The target is a DUF3558 domain-containing protein from Amycolatopsis, possibly a single domain of it.

Target sequence: MDPCALLGPGDRSSAGLNVLGVPKEINGARACDWTVPATFGVTITVDERHGLRDLEIERKTATKTKVGDRDALKVSDKKAADGTCAVLLGMGEKASVQIDVSNTNFTDTPLACERAVTVAGLAEPKLP

Starting binder, a nanobody (VHH) of 118 residues: QVQLVETGGGLVQAGGSLRLSCATSGFTPATKMWGWYRQAPGKERELVASISMTGIRYYADSVKGRFTISRDNAKNTISLEMNSLKPDDTAVYYCNISLWGGGDGDNWGQGTQVTVSS

The two are predicted to dock like this:
Amino acid sequence: MDPCALLGPGDRSSAGLNVLGVPKEINGARACDWTVPATFGVTITVDERHGLRDLEIERKTATKTKVGDRDALKVSDKKAADGTCAVLLGMGEKASVQIDVSNTNFTDTPLACERAVTVAGLAEPKLP
Amino acid sequence: QVQLVETGGGLVQAGGSLRLSCATSGFTPATKMWGWYRQAPGKERELVASISMTGIRYYADSVKGRFTISRDNAKNTISLEMNSLKPDDTAVYYCNISLWGGGDGDNWGQGTQVTVSS
Repeated sequence: MDPCALLGPGDRSSAGLNVLGVPKEINGARACDWTVPATFGVTITVDERHGLRDLEIERKTATKTKVGDRDALKVSDKKAADGTCAVLLGMGEKASVQIDVSNTNFTDTPLACERAVTVAGLAEPKLP
Repeated sequence: QVQLVETGGGLVQAGGSLRLSCATSGFTPATKMWGWYRQAPGKERELVASISMTGIRYYADSVKGRFTISRDNAKNTISLEMNSLKPDDTAVYYCNISLWGGGDGDNWGQGTQVTVSS
């Protein structure tokens, strides 16, 4: 699955991502990076080898949520408040999609989470 | 310009422990995943462990349960705690940023040598 294809042109506009994605590889998983200069970045990683239960996440940073009907996790360190947030979507028991957002100024974690949830909502309908 | 400095390597006996540190100086780009990599003589560099800005961790199967990656965003450092070391862990260890928005690609430091004797 191509992570860069999970956000089409309309999706990028809706998410405030007026840039093209740059394909990357992270830990053997395919990823796509969108960076809005001096504003924020989004990374979508499609991990076909690790389901949500296989990821090592500190429990106090994770909150159960939903994206559409899909179970998801929202991950942020509220004490660090460093303008970062992730939304993790299950793709069966052995695969996951990880959406990571980082604000460039490393502040305003609620905004990073809002951005992560928005991107997850745009990407989720394209997942099996 | 991001600078990466690895420290903490050394010679240990099998079963021993080491703690590696990676310090970054200056700018922290939007969206990144930090990783520890290693390269043994005659082998390709391999990812050992990674951690995201939000604390999501991954470990290679060969080190899972023995190595722990951690980060301190306030100090711009990441660490690799290595326990139950084996001779097969002998390598030069590097830290690097796996994702890089708007900046330079992969920058590699000098690395730190880890040697595990039997």

Residues are numbered sequentially along each chain, without an antibody numbering scheme. All structures and effects on binding come from prediction, and none has been measured.

The site is mostly strands and loops. At the start, the binder's CDR2 lies against target H50, E56, I57, T84 to A86, L88 and F106. CDR1 and CDR3 meet target I26, and binder S50 hydrogen-bonds to target N27.

## Design 1: G102T

Binder G102, in CDR3, has no consistent contact with the target. With threonine there, predicted affinity is essentially unchanged, and the change is dropped. T102 rests against target K24 and binder W100 gains a backbone hydrogen bond to target E25, to no apparent benefit.

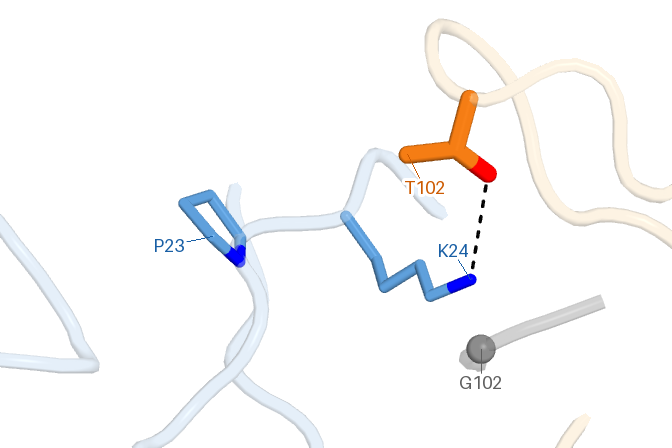
G102T near target P23 and K24, with the old binder overlaid on the new pose, the old residue gray, the new one orange and target residues blue. In every panel, a dashed line is a polar contact in that particular model; only those that persist from model to model count as bonds in the text.

## Design 2: M33Q

In CDR1, M33 leans on target I26. The glutamine version comes out level in the prediction and is not kept. Q33 touches the same isoleucine, suggesting that a polar side chain of similar length can serve.

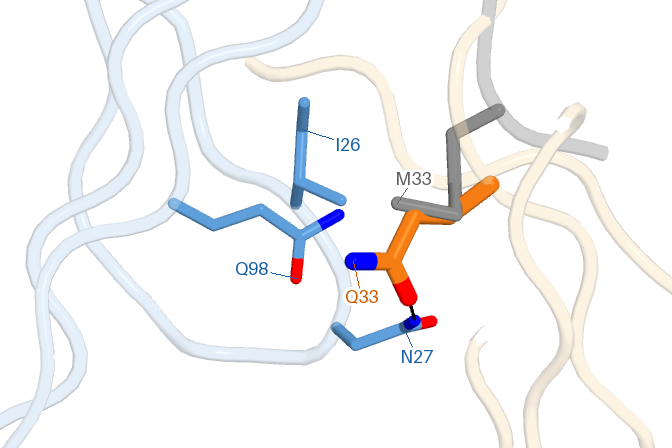
M33Q with target I26, N27 and Q98.

## Design 3: T54I

T54, in CDR2, sits against the target strand at T84, C85 and A86. Isoleucine makes the modelled interaction weaker, so threonine stays. No reliable pose emerges, which leaves it unclear whether the lost hydroxyl or the added bulk is responsible.

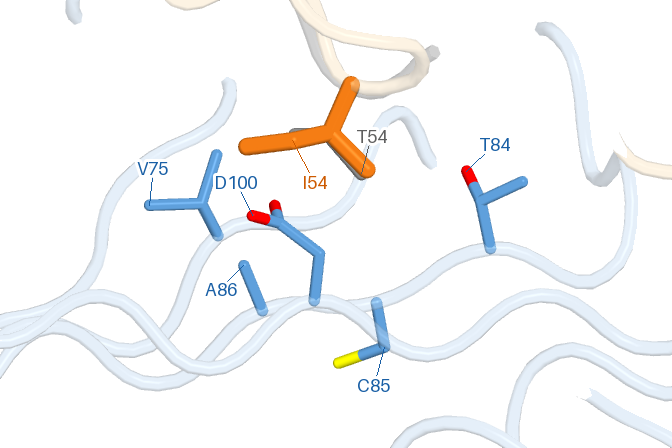
T54I with target V75, T84, C85, A86 and D100.

## Design 4: M53S and W100F

Binder M53 (CDR2) contacts target T84 and F106, while W100 (CDR3) grazes target K24 and D33. The pair leaves predicted binding about where it was and is set aside. S53 only brushes the target, and F100 finds no stable contact. A new salt bridge from binder K32 to target D33 and a hydrogen bond from binder T54 to target D100 may offset the lost packing.

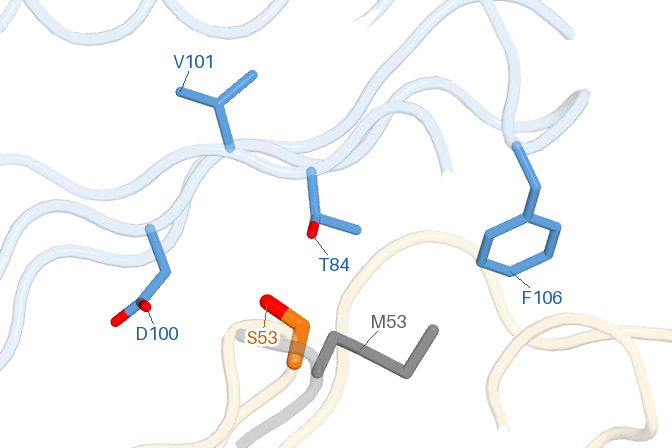
M53S with target T84, D100, V101 and F106.

## Design 5: P29S and T31V

Within CDR1, P29 just reaches target F106 and T31 has no regular partner. The design scores about even with the best design so far, still the starting one, and is not adopted. Neither new residue holds a contact. The pose shifts, bringing binder A30 onto target F106 and binder K32 into a salt bridge with target D33, without net predicted gain.

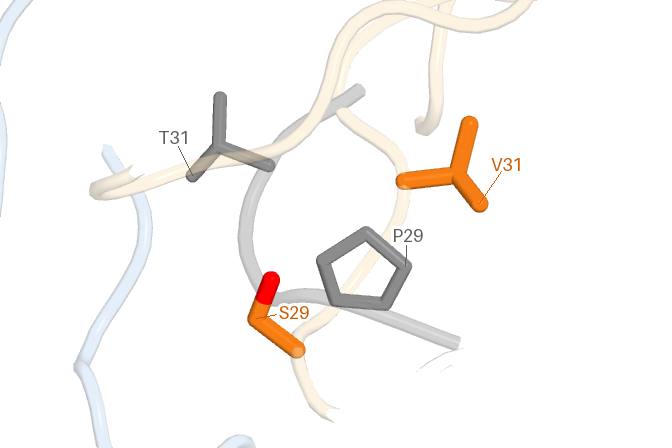
P29S and T31V, with the old binder overlaid on the new pose and no target residue near enough to draw.

## Design 6: S50L and R57N

Both positions are in CDR2: S50 hydrogen-bonds to target N27, and R57 pairs backbone to backbone with target E56. Together the changes are predicted to diminish binding, and they are discarded. The pose becomes uncertain. Leucine cannot replace the serine hydroxyl, a plausible cause, but neither change is tested alone.

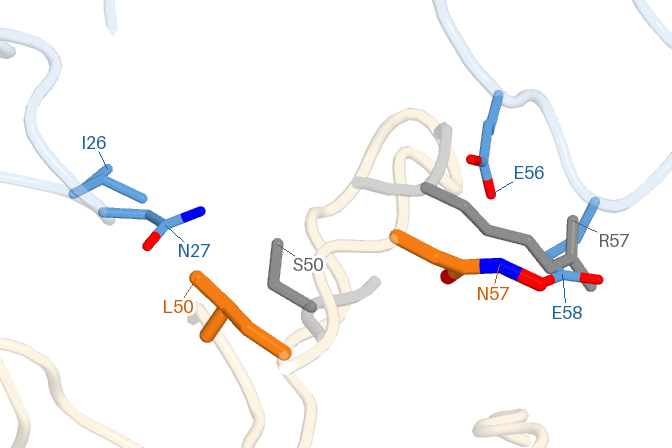
S50L and R57N with target I26, N27, E56 and E58.

## Design 7: T54Y

Tyrosine replaces the CDR2 threonine that lies on target T84 to A86. Predicted affinity holds roughly steady, and T54 is retained. In a shifted pose, Y54 contacts target L55, L88 and Q98, hydrogen-bonds to target D100, and pairs with the backbone of target E56. Binder R57 trades its own backbone bond to that glutamate for a salt bridge, while binder Y58 and Y59 lose contacts. The ring seems to be accommodated by exchanging one set of interactions for another.

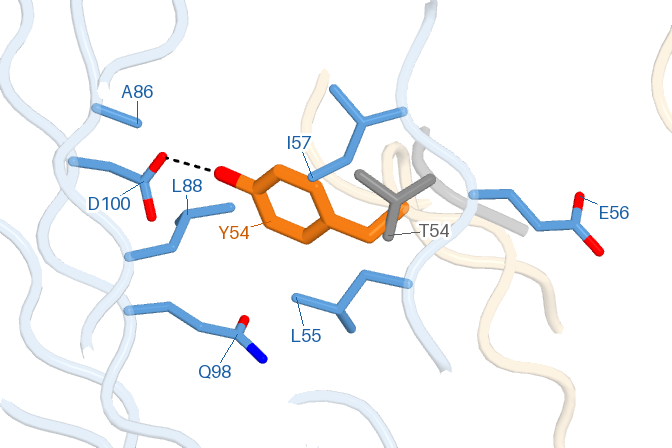
T54Y with target L55, E56, L88, Q98 and D100, the old binder overlaid on the new pose.

## Design 8: R57K and L99G

Binder R57 makes the backbone bond to target E56, and L99, in CDR3, touches target I26. The prediction shows little difference, so neither change is carried on. K57 preserves the bond, as expected for a main-chain interaction. G99 merely skims target K24 to I26, though a new hydrogen bond from binder Y58 to target Q98 may compensate.

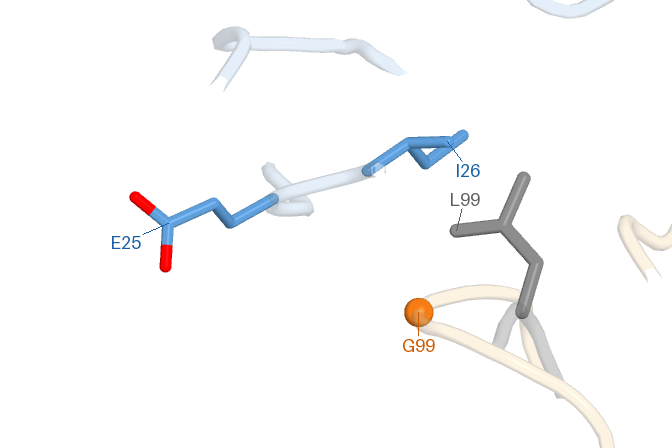
L99G with target E25 and I26, the old binder overlaid on the new pose.

## Design 9: T54W

Tryptophan now takes the place of T54 against target T84 to A86. The modelled interaction gets much weaker, and the change is dropped. There is no dependable pose to inspect. Since tyrosine is tolerated and the smaller isoleucine is not, size alone is no explanation. A hydroxyl, shared by threonine and tyrosine, may matter.

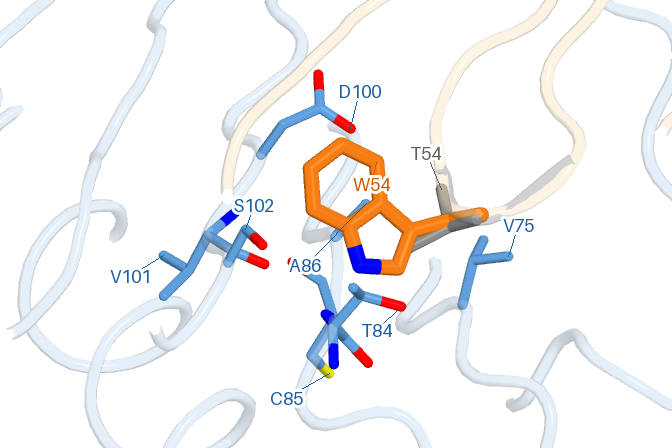
T54W overlaid on the earlier pose, with target V75, T84, C85, A86 and D100.

## Design 10: A30R and K32V

Neither A30 nor K32, both in CDR1, touches the target consistently. This pair comes out far ahead in the prediction and becomes the best design so far. V32 nestles against target I26 and T43, R30 lightly touches target T104 and F106, and binder W100 settles onto target G41, D100 and V101. A compact hydrophobic residue in place of a long, charged lysine may let CDR1 and CDR3 sit closer to the strands, though the two changes' contributions cannot be separated.

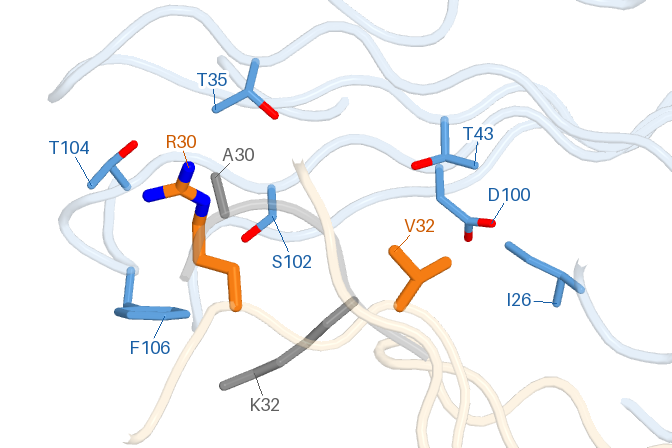
A30R and K32V with target I26, T43, D100, T104 and F106.

## Design 11: L99F

In the best design so far, L99 hydrogen-bonds through its backbone to target K24. Phenylalanine makes no appreciable difference to predicted affinity, and leucine stays. The bond persists, and binder G102 and D104 add hydrogen bonds to target K24 and E25. Together with the glycine variant, this suggests that the side chain at 99 matters little.

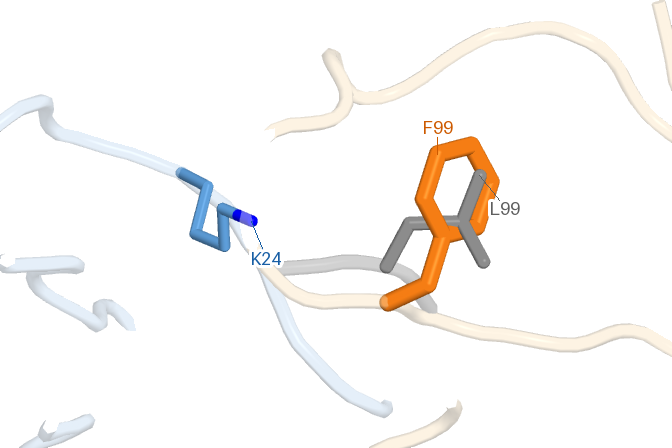
L99F beside target K24.

## Design 12: I56L

I56, in CDR2, fits among target L55, I57, V75 and L88. Predicted affinity is much lower with leucine, so isoleucine remains. L56 still touches target L55 and I57 but exchanges V75 and L88 for the polar Q98. Binder Y58 also loses a hydrogen bond to target H50. The two side chains are isomers, so this hydrophobic patch probably selects for shape.

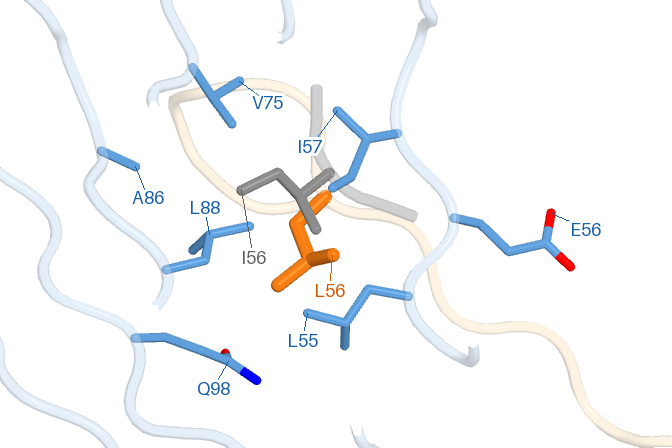
I56L with target L55, I57, V75, L88 and Q98.

## Design 13: W100F

Binder W100 now lies across target G41, V42 and D100 to S102. Phenylalanine is predicted to boost binding, and this becomes the best design so far. F100 covers the same residues, while framework Y37 loses a hydrogen bond to target N27, so the contacts do not explain the gain. The smaller ring may simply fit better. In design 4 the same change came with M53S and without R30 and V32, and found no stable contact, so its value probably depends on context.

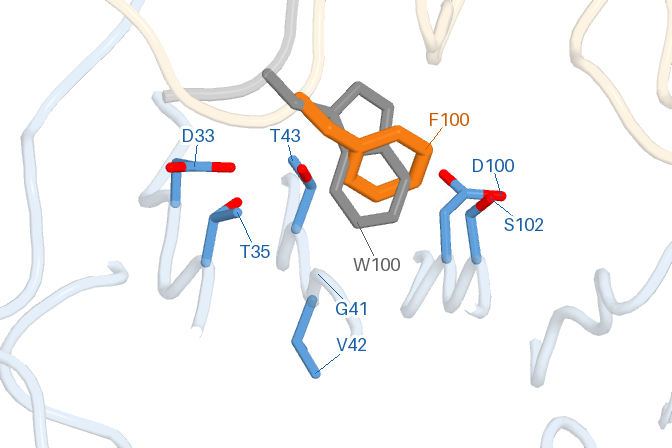
W100F with target G41, V42, T43, D100 and S102.

## Design 14: Y58D and S98R

Binder Y58 (CDR2) both rests on and hydrogen-bonds to target H50, and S98 (CDR3) touches target I26. The design falls far behind in the prediction and is discarded. D58 hardly reaches the histidine, R98 has no lasting contact, and binder V32, L47 and T54 each lose packing. Losing the ring or placing a long, charged side chain near target I26 could each be costly. A new salt bridge from binder R30 to target D33 does not make up for it.

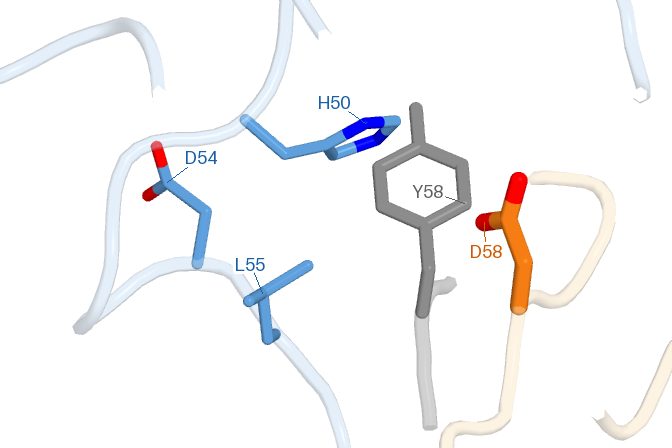
Y58D with target H50, D54 and L55.

## Design 15: D104S

Binder D104, in CDR3, makes no sustained contact with the target. Serine leaves the modelled interaction much the same and is not kept. It finds no partner either, so the charge here appears unimportant.

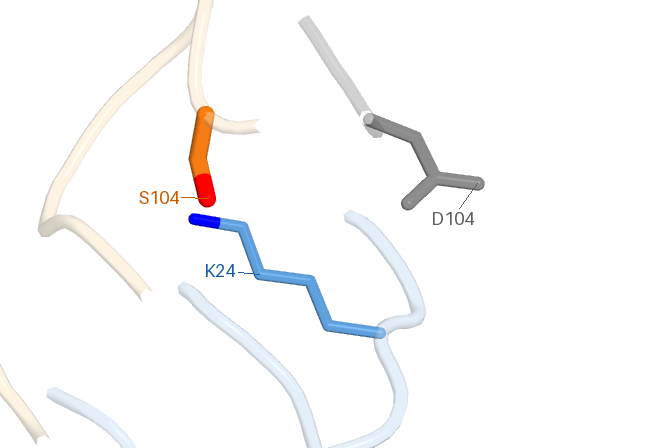
D104S near target K24, with the old binder overlaid on the new pose.

## Design 16: W34Y and S98D

W34, in CDR1, has no steady target partner, while binder S98 lies against target I26. The pair scores below the best design so far and is dropped. Y34 stays out of contact and D98 still touches target I26. Binder R30 bridges to target D33, but binder L99 loses its bond to target K24 and F100 slips off target G41 and V42. A charge beside the isoleucine may displace CDR3, or removing W34 may alter the loops' support.

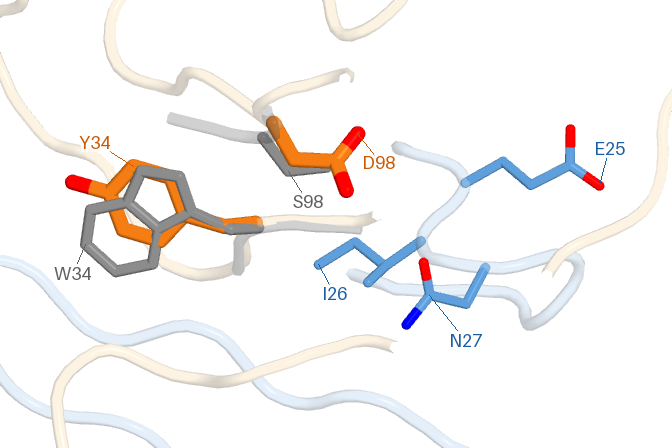
W34Y and S98D with target E25, I26 and N27.

## Design 17: Y58F

This change removes the hydroxyl from binder Y58, which packs against and hydrogen-bonds to target H50. Predicted affinity barely moves, and tyrosine is retained. F58 lacks the hydrogen bond but lies on target H50 and L55, suggesting that ring contact is enough.

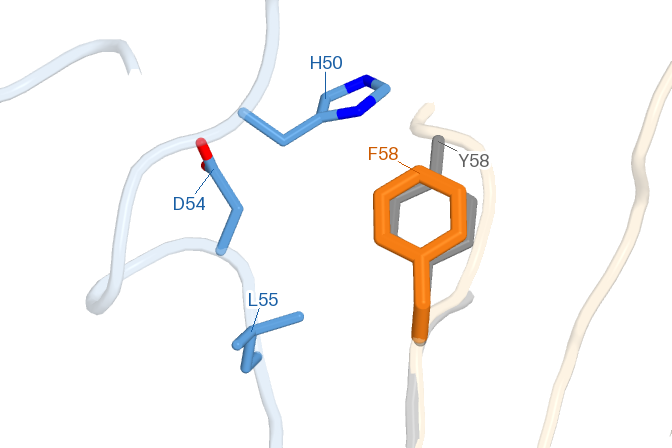
Y58F with target H50, D54 and L55.

## What the target favors

The best design overall is design 13, carrying A30R, K32V and W100F. Its interface is confidently modelled, and its predicted binding is far stronger than that of the starting design.

Its sequence: QVQLVETGGGLVQAGGSLRLSCATSGFTPRTVMWGWYRQAPGKERELVASISMTGIRYYADSVKGRFTISRDNAKNTISLEMNSLKPDDTAVYYCNISLFGGGDGDNWGQGTQVTVSS

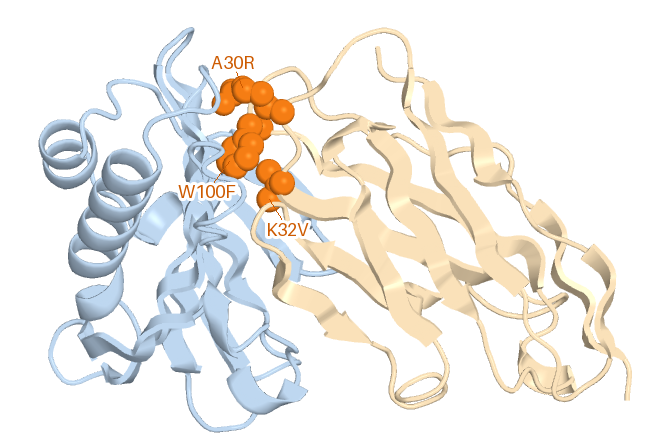
The whole final complex, with the target pale blue, the binder pale orange and the side chains that differ from the start as orange spheres.

The predictions favor well-fitted packing on the target's strands. Binder V32 lies on target I26, T43 and D100, introduced together with R30 beside target F106. Phenylalanine at binder 100 then does better than tryptophan over target G41, V42 and D100 to S102. In CDR2, the model prefers isoleucine at 56 for target L55, I57, V75 and L88, and threonine at 54, with tyrosine tolerated in a shifted pose. Either tyrosine or phenylalanine serves at 58, against target H50.

Binder R57, L99 and G101 make backbone hydrogen bonds, to target E56, K24 and D33/T35 respectively, and the side chains at 57 and 99 allow some variation. Small, uncharged serines at binder 50 and 98, facing target N27 and I26, look safest, although their replacements were tried only alongside other changes.

The predictions argue against leucine at binder 56, isoleucine or tryptophan at 54 and, less certainly, a charge at 58 or 98. Added salt bridges to target D33 appear only in designs that come out level or behind, so they are no sign of stronger predicted binding.